# Editing a minibinder against a bacterial PEP-CTERM protein

The target was a bacterial PEP-CTERM protein-sorting domain-containing protein.

Target sequence: MKAKQAFAAIALAGACATSQAWADIVWNWSYSGTGIQASGTLTTEDADADGFHLITAISGARNGDQITGLYPTGSAIPGNEPFALDNLIRFGPQGQITVHGFGFTTAAGGYANPFYADFFNPAIYMEVFTTAASYEELPITFTASVVPEPASILLLLAALGAAGWAGAGRRRGEHTPA

Starting minibinder sequence: DPREENLRNARAFFEMLKEEAETADAEKKAIIKGRLENTLRYLKKFPDPGNPEHQELMASIEELIEELQ

Predicted starting complex, target first:
Amino acid sequence: MKAKQAFAAIALAGACATSQAWADIVWNWSYSGTGIQASGTLTTEDADADGFHLITAISGARNGDQITGLYPTGSAIPGNEPFALDNLIRFGPQGQITVHGFGFTTAAGGYANPFYADFFNPAIYMEVFTTAASYEELPITFTASVVPEPASILLLLAALGAAGWAGAGRRRGEHTPA
Amino acid sequence: DPREENLRNARAFFEMLKEEAETADAEKKAIIKGRLENTLRYLKKFPDPGNPEHQELMASIEELIEELQ
Repeated sequence: MKAKQAFAAIALAGACATSQAWADIVWNWSYSGTGIQASGTLTTEDADADGFHLITAISGARNGDQITGLYPTGSAIPGNEPFALDNLIRFGPQGQITVHGFGFTTAAGGYANPFYADFFNPAIYMEVFTTAASYEELPITFTASVVPEPASILLLLAALGAAGWAGAGRRRGEHTPA
Repeated sequence: DPREENLRNARAFFEMLKEEAETADAEKKAIIKGRLENTLRYLKKFPDPGNPEHQELMASIEELIEELQ
């Protein structure tokens, strides 16, 4: 009785732990505005007490310029001092990022900091974008959503593998055409 | 020209901040002032002394910063 209960408890705890411990949360994100088109994926930790997820990695492109990395939390992108970013994102229809926003670098030497300008009424999303030669701060529309885990893809691959196994008899038929 | 695009973008942002400042409380005025100061700093960093629109925008920003004291 005790050994069977202990094995069941260990197996259940292990399944839950591995499922959550190994899966970072991946989001699709995009934003656009006048002369601005940016999109990609980002990876976050689990939500904090306020429902915000810390961004730990980002990929994608801005205006066709490849994103090269996440800008460090607690720093301002060059040219936006003293407005440090927090790299936080949450679910919701509005205010998915904070007034501090998140940041990234681009291959051509750009720095981007999209944020939620709650000092406007109504509040709007904005982007600060800087290069060695330029500075802009313009309105955008921003959306992000969590990407489903690829467990469905693994089940499909398993099903296709099973179908391939079942088709072994048909490979003999292929070698003897009518 | 990147300087012309930067100027258009800075003017658009200035006009948004100016409109919001008309009804802003003291806390929002301080935030708006900080954004205007940042914009002005970058217009000064990349001067265009032969461009009257550039000079006029900088003067307009300075005037609004003064009003938001």

Every structure and effect described here came from a computed prediction of the interface, not from measurement.

## Candidate 1: glycine in place of Arg35, valine in place of Phe46

Arg35, on the binder's second helix, formed a salt bridge with target Glu137, hydrogen-bonded to Asn80 and lay against Phe83 and Phe119. Binder Phe46, in a loop, rested on target Ala132 and Ala133.

Changing them to glycine and valine was predicted to be damaging, and the starting design remained the running best. The binder could not be placed reliably on the target. Glycine offers neither charge nor side-chain packing, a plausible cost, although the valine may also have contributed.

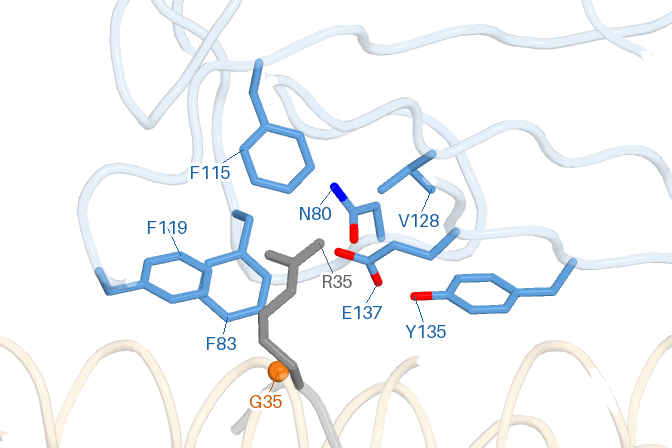
Glycine in place of binder Arg35 near target Asn80, Phe83, Phe119 and Glu137, with the old side chain gray, the new residue orange and the target's residues blue. Only one of the repeated predictions is pictured each time, with dashes for its possible hydrogen bonds; the text counts only contacts that most of the models share.

## Candidate 2: arginine in place of Glu20

Glu20, on the binder's first helix, touched target Phe120 and hydrogen-bonded to the backbone of Asn121.

Reversing its charge was predicted to be tolerated, without a gain, so the edit was not kept. Arg20 lay against target Phe119 and Phe120 and bonded to the backbone of Phe119, while binder Asn9 lost its packing against target Glu136. The sign of the charge probably mattered little beside these uncharged partners.

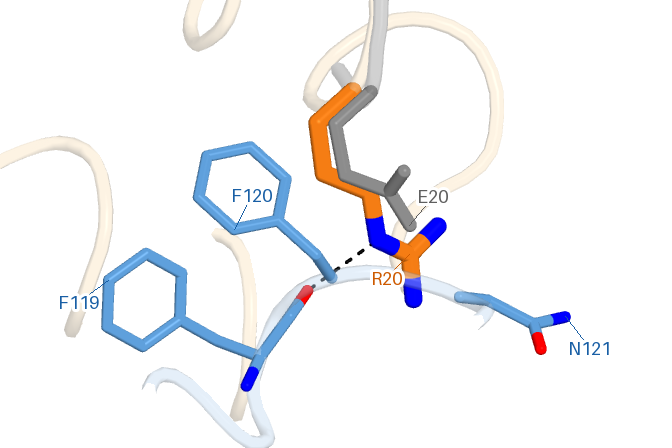
Arginine in place of binder Glu20, beside target Phe119, Phe120 and Asn121.

## Candidate 3: leucine in place of Arg35, isoleucine in place of Phe46

Branched hydrocarbon side chains replaced binder Arg35, the partner of target Asn80 and Glu137, and binder Phe46, which touched target Ala132 and Ala133.

This candidate was expected to be a weaker binder and was set aside. Its placement was too uncertain to reveal contacts. Leucine suits aromatic neighbours but cannot pair with glutamate, so the missing charge was a possible cause, inseparable here from the loop edit.

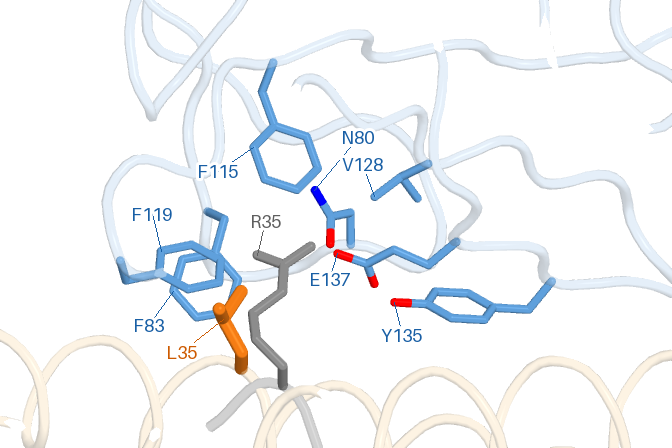
Leucine in place of binder Arg35, with target Phe83, Phe115, Phe119 and Glu137.

## Candidate 4: leucine in place of Arg35, glutamate in place of Tyr42

The same leucine replaced the salt-bridging Arg35, now with an edit further along the second helix. There, binder Tyr42 had packed against target Gly79 and Tyr135 and hydrogen-bonded to the Gly79 backbone.

The predicted effect was strongly negative, leaving the running best unchanged. No dependable arrangement of the complex emerged. Together the edits removed a positive charge and added a negative one, which may have suited this glutamate-bearing part of the target poorly.

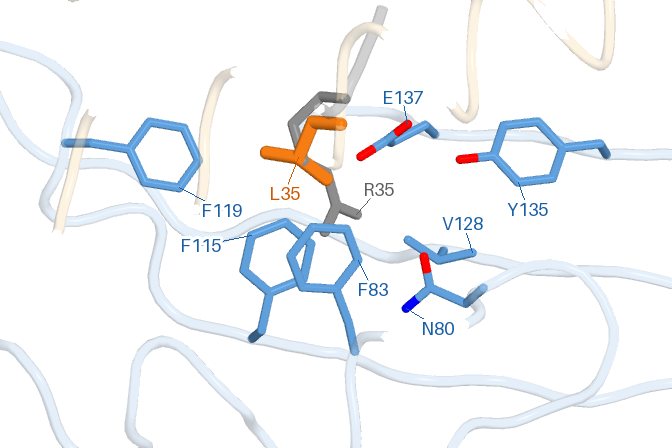
Leucine in place of binder Arg35, with target Asn80, Phe83, Tyr135 and Glu137.

## Candidate 5: asparagine in place of Glu20, lysine in place of Arg35

Binder Glu20, which met target Phe120 and the Asn121 backbone, became a neutral amide. Binder Arg35, which reached target Asn80, Phe83, Phe119 and Glu137, became a slimmer positive residue.

The pair was predicted to bind much more tightly and became the running best. Asn20 preserved the glutamate's contacts. Lys35 gave up the bond to target Asn80 but kept the salt bridge, packing against Phe83, Phe115, Phe119 and Glu137. Elsewhere, binder Phe13 gained contact with target Phe120, while binder Asn6 and Asn9 drew away from target Ser134 and Glu136, respectively.

Lysine's flexible hydrocarbon stem may have fitted among the rings better while still delivering a charge to the glutamate. Neither edit was tried alone, however, so the credit belonged to the pair.

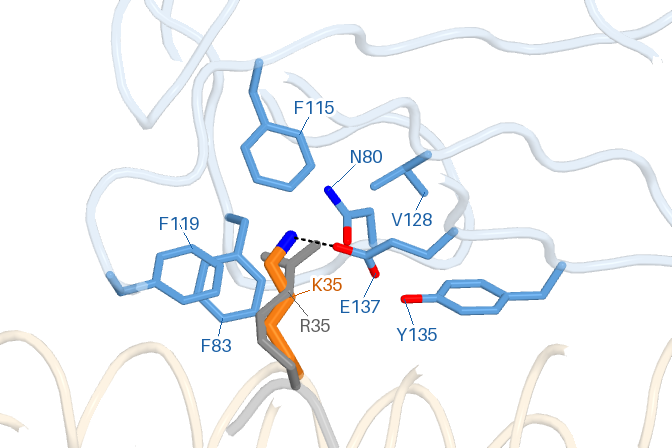
Lysine in place of binder Arg35, among target Phe83, Phe115, Phe119 and Glu137.

## Candidate 6: tryptophan in place of Gly34

Gly34, on the binder's second helix, only grazed target Phe83.

Tryptophan here was predicted to be highly damaging and was dropped. It did pack against target Phe83, and binder Met16 gained contact with target Pro139. Binder Asn38 exchanged a hydrogen bond to the target's Glu81 backbone for one to Tyr135. These contacts did not explain the loss, though the bulky ring may have disturbed how the helix sat.

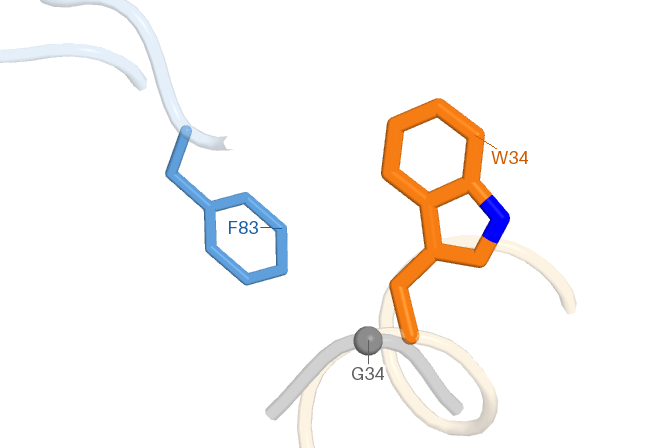
Tryptophan in place of binder Gly34, next to target Phe83.

## Candidate 7: methionine in place of Asn20, tyrosine in place of Lys35

Binder Asn20 had touched target Phe120 and bonded to the Asn121 backbone, while binder Lys35 paired with target Glu137 among the phenylalanines.

A far weaker binder was expected from these replacements, and neither was kept. With no trustworthy model of the complex, the reason could only be inferred: tyrosine is bulky and cannot supply the salt bridge, and methionine is a poor hydrogen-bonding partner.

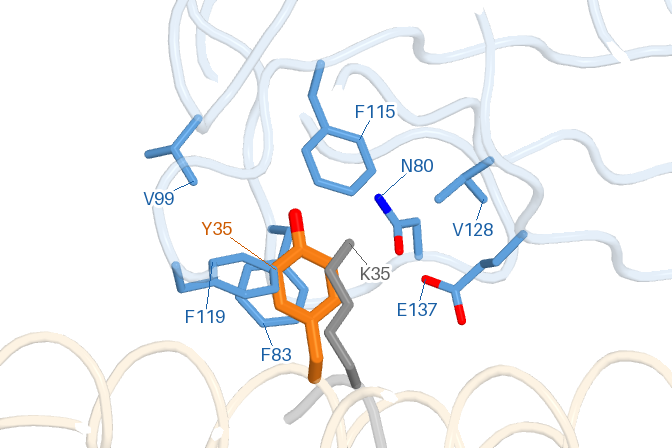
Tyrosine in place of binder Lys35, with target Phe83, Phe115, Phe119 and Glu137.

## Candidate 8: glutamate in place of Phe13, histidine in place of Asn20

On the binder's first helix, Phe13 lay against target Phe120, Met126 and Glu137, and Asn20 met target Phe120 and the Asn121 backbone.

The candidate was predicted to bind much more weakly, so the running best stood. Glu13 touched only target Glu137, bringing like charges together, and His20 kept the contact with Phe120 without the backbone bond. Repulsion and the lost bond could both have hurt, despite new contacts from binder Asn9 to target Glu136 and binder Met16 to target Pro139.

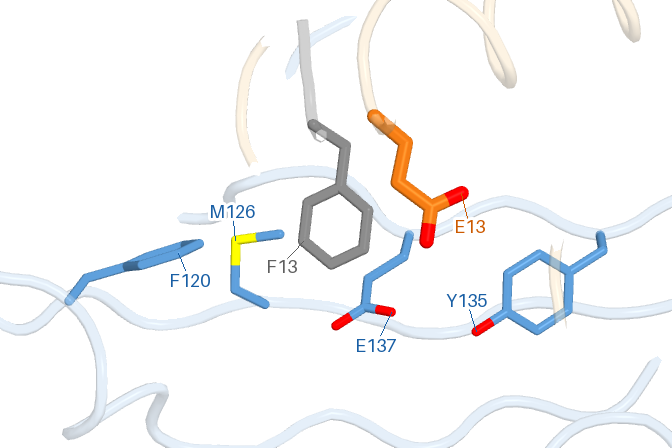
Glutamate in place of binder Phe13, near target Phe120, Met126 and Glu137.

## Candidate 9: arginine in place of Asn9, valine in place of Leu17

Both edits fell on the first helix, where binder Asn9 touched target Leu138 and binder Leu17 touched target Phe120.

Their predicted effect was sharply negative, and they were discarded. Both new residues retained those partners. Binder Ile31 gained contact with target Val99, while binder Lys35 lost contact with target Phe119. The contacts offered no clear explanation, although valine's low preference for helices may have played a part.

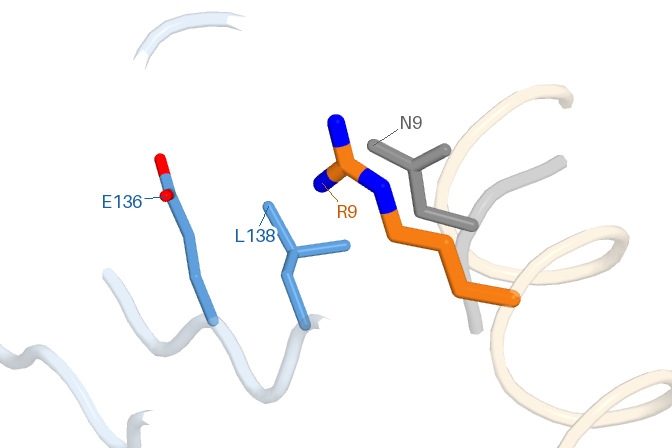
Arginine in place of binder Asn9, beside target Glu136 and Leu138.

## Candidate 10: phenylalanine in place of Leu17, aspartate in place of Asn38

Binder Leu17 rested on target Phe120. Binder Asn38, on the second helix, hydrogen-bonded to target Asn80 and the Glu81 backbone and touched Tyr135.

The combination was predicted to be severely damaging and was not carried forward. The binder's position could not be established. Aspartate resembles asparagine in shape, but its side chain cannot donate hydrogen bonds and would bring negative charge near target Glu137. Crowding by the larger Phe17 was another possibility.

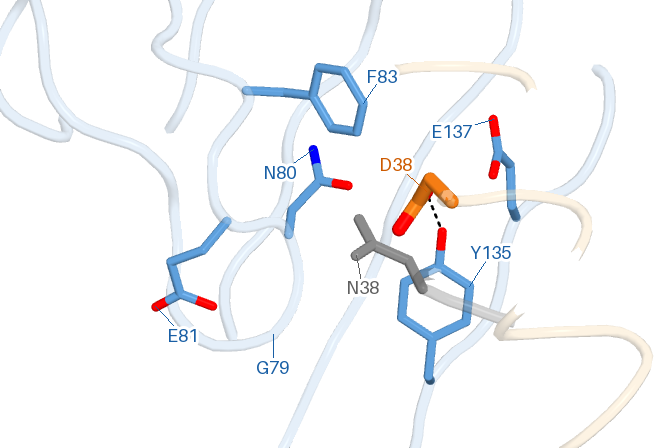
Aspartate in place of binder Asn38, with target Asn80, Glu81, Tyr135 and Glu137.

## Candidate 11: leucine in place of Phe13

A smaller hydrophobic side chain replaced the ring of binder Phe13, which had touched target Phe120, Met126 and Glu137.

This single edit was predicted to be advantageous and entered the running best. Leu13 packed only against target Glu137, and binder Lys35 lost its contact with target Phe119, so the contacts did not account for the gain. Leucine may simply have been easier to accommodate, without the repulsion that glutamate would bring.

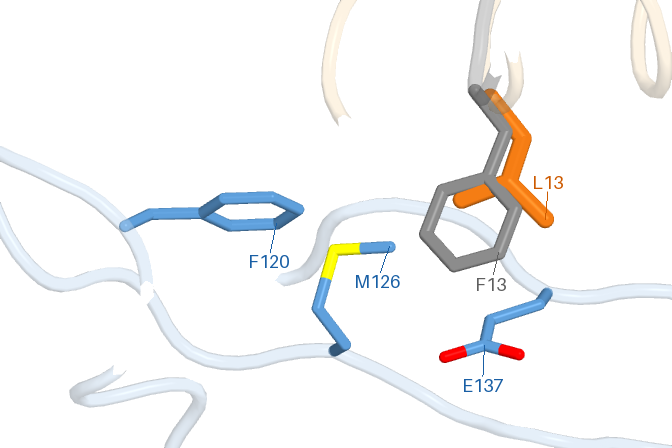
Leucine in place of binder Phe13, near target Phe120, Met126 and Glu137.

## Candidate 12: phenylalanine in place of Asn6, glutamine in place of Tyr42

In the running best, Asn6 on the first helix scarcely reached target Glu136, while binder Tyr42 lay against target Ser134 and Tyr135.

The edited design was expected to be a stronger binder and became the running best. Phe6 only brushed target Tyr135, whereas Gln42 packed against it and hydrogen-bonded to the Gly79 backbone. Binder Asn38 now bonded to that backbone and to target Tyr135, giving up its Glu81 bond and its packing against Tyr135. Binder Lys35 regained target Phe119. The rearranged hydrogen bonds were a plausible source of the gain, but neither edit was isolated.

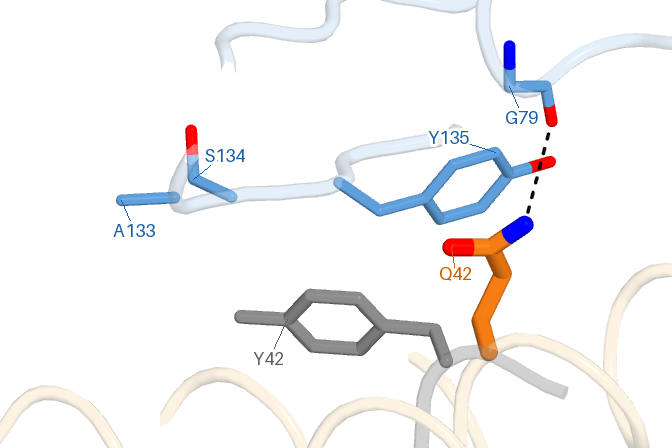
Glutamine in place of binder Tyr42, with target Gly79, Ser134 and Tyr135.

## Candidate 13: valine in place of Lys35, lysine in place of Asn38

Binder Lys35 held the salt bridge to target Glu137 amid Phe83, Phe115 and Phe119. About one helical turn away, binder Asn38 bonded to target Tyr135 and the Gly79 backbone.

The predicted effect was roughly neutral, and the running best was retained. Val35 touched only target Phe83, but Lys38 took over the salt bridge, hydrogen-bonded to target Asn80 and Tyr135, and packed against both and Phe83. This suggested that the positive partner for Glu137 could come from either position.

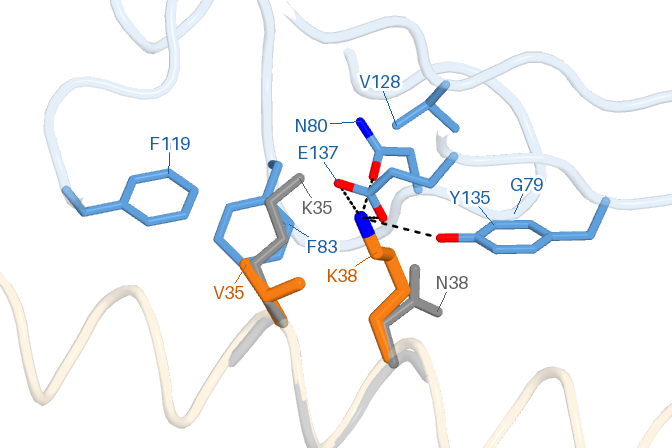
Lysine in place of binder Asn38 and valine in place of Lys35, with target Asn80, Phe83, Tyr135 and Glu137.

## Candidate 14: histidine in place of Gln42, arginine in place of Phe46

Binder Gln42 bonded to the target's Gly79 backbone and touched Tyr135, while binder Phe46 rested on target Ala133 and Ser134.

These edits were predicted to be tolerated, with little change, and were not adopted. His42 preserved the glutamine's contacts and also packed against target Gly79. Arg46 bonded to the target's Ala133 backbone and touched Ser134, while binder Asn38 lost its bond to target Tyr135. The replacements apparently did much the same work as their predecessors.

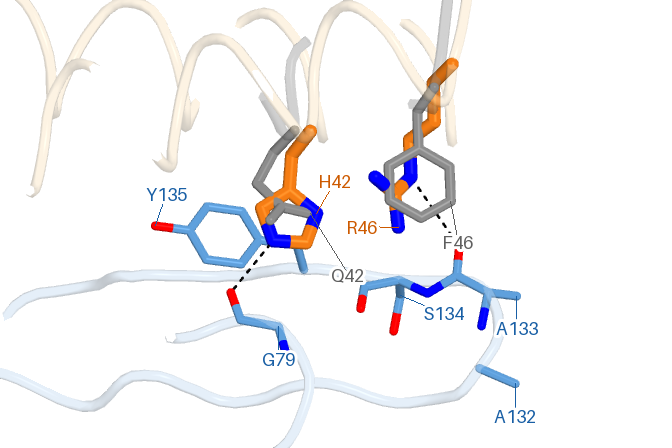
Arginine in place of binder Phe46 and histidine in place of Gln42, with target Gly79, Ala133, Ser134 and Tyr135.

## Candidate 15: methionine in place of Lys35

An uncharged chain of similar length replaced binder Lys35, which touched target Phe83, Phe115 and Phe119 and paired with Glu137.

The result was predicted to bind more weakly, so lysine stayed. Met35 still lay against target Phe83 and Phe119 but lost Phe115 and Glu137. As a lone edit, it gave the clearest indication that hydrophobic packing here could not fully replace the charge.

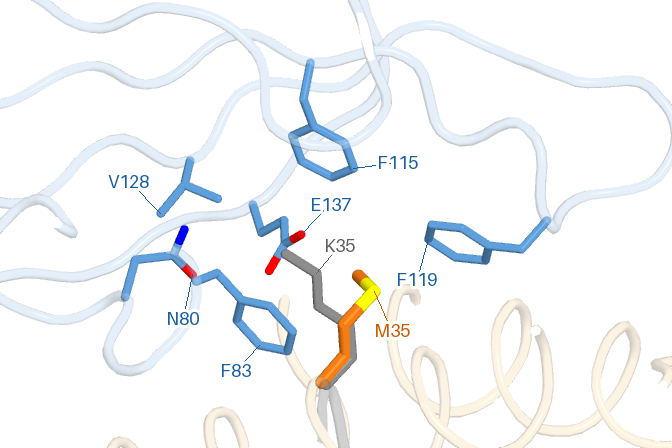
Methionine in place of binder Lys35, among target Phe83, Phe115, Phe119 and Glu137.

## The overall best design

Candidate 12 was the overall best and was predicted to bind far more tightly than the start. It carried phenylalanine in place of Asn6, leucine in place of Phe13, asparagine in place of Glu20, lysine in place of Arg35 and glutamine in place of Tyr42.

Final sequence: DPREEFLRNARALFEMLKENAETADAEKKAIIKGKLENTLRQLKKFPDPGNPEHQELMASIEELIEELQ

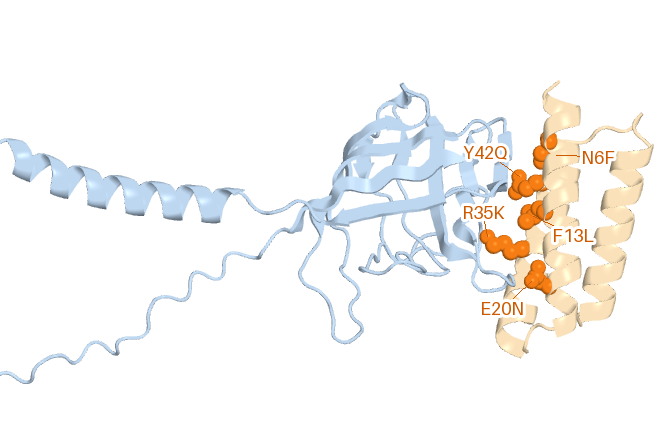
The whole final complex, with the target pale blue, the binder pale orange and the side chains that differ from the start as orange spheres.

## What this target wants from a binder

The predictions favored a positive charge reaching target Glu137. Binder Lys35 supplied it while packing among target Phe83, Phe115 and Phe119, and lysine at 38 with valine at 35 served about as well.

Around that charge, the favored design covered target Phe119 and Phe120 with binder Met16, Leu17, Lys28, Ile31 and Ile32, and leucine was preferred to phenylalanine at binder position 13. Side chains able to hydrogen-bond suited binder positions 20, 38 and 42, facing the target's Asn121 and Gly79 backbones and Tyr135. Binder position 46 accepted arginine, at least alongside histidine at 42.

The predictions disfavored tryptophan at binder position 34 and removing the charge at 35 without a nearby replacement. They also went against candidates with acidic residues at 13, 38 or 42, or with Leu17 replaced, although each of those changes came with a second edit.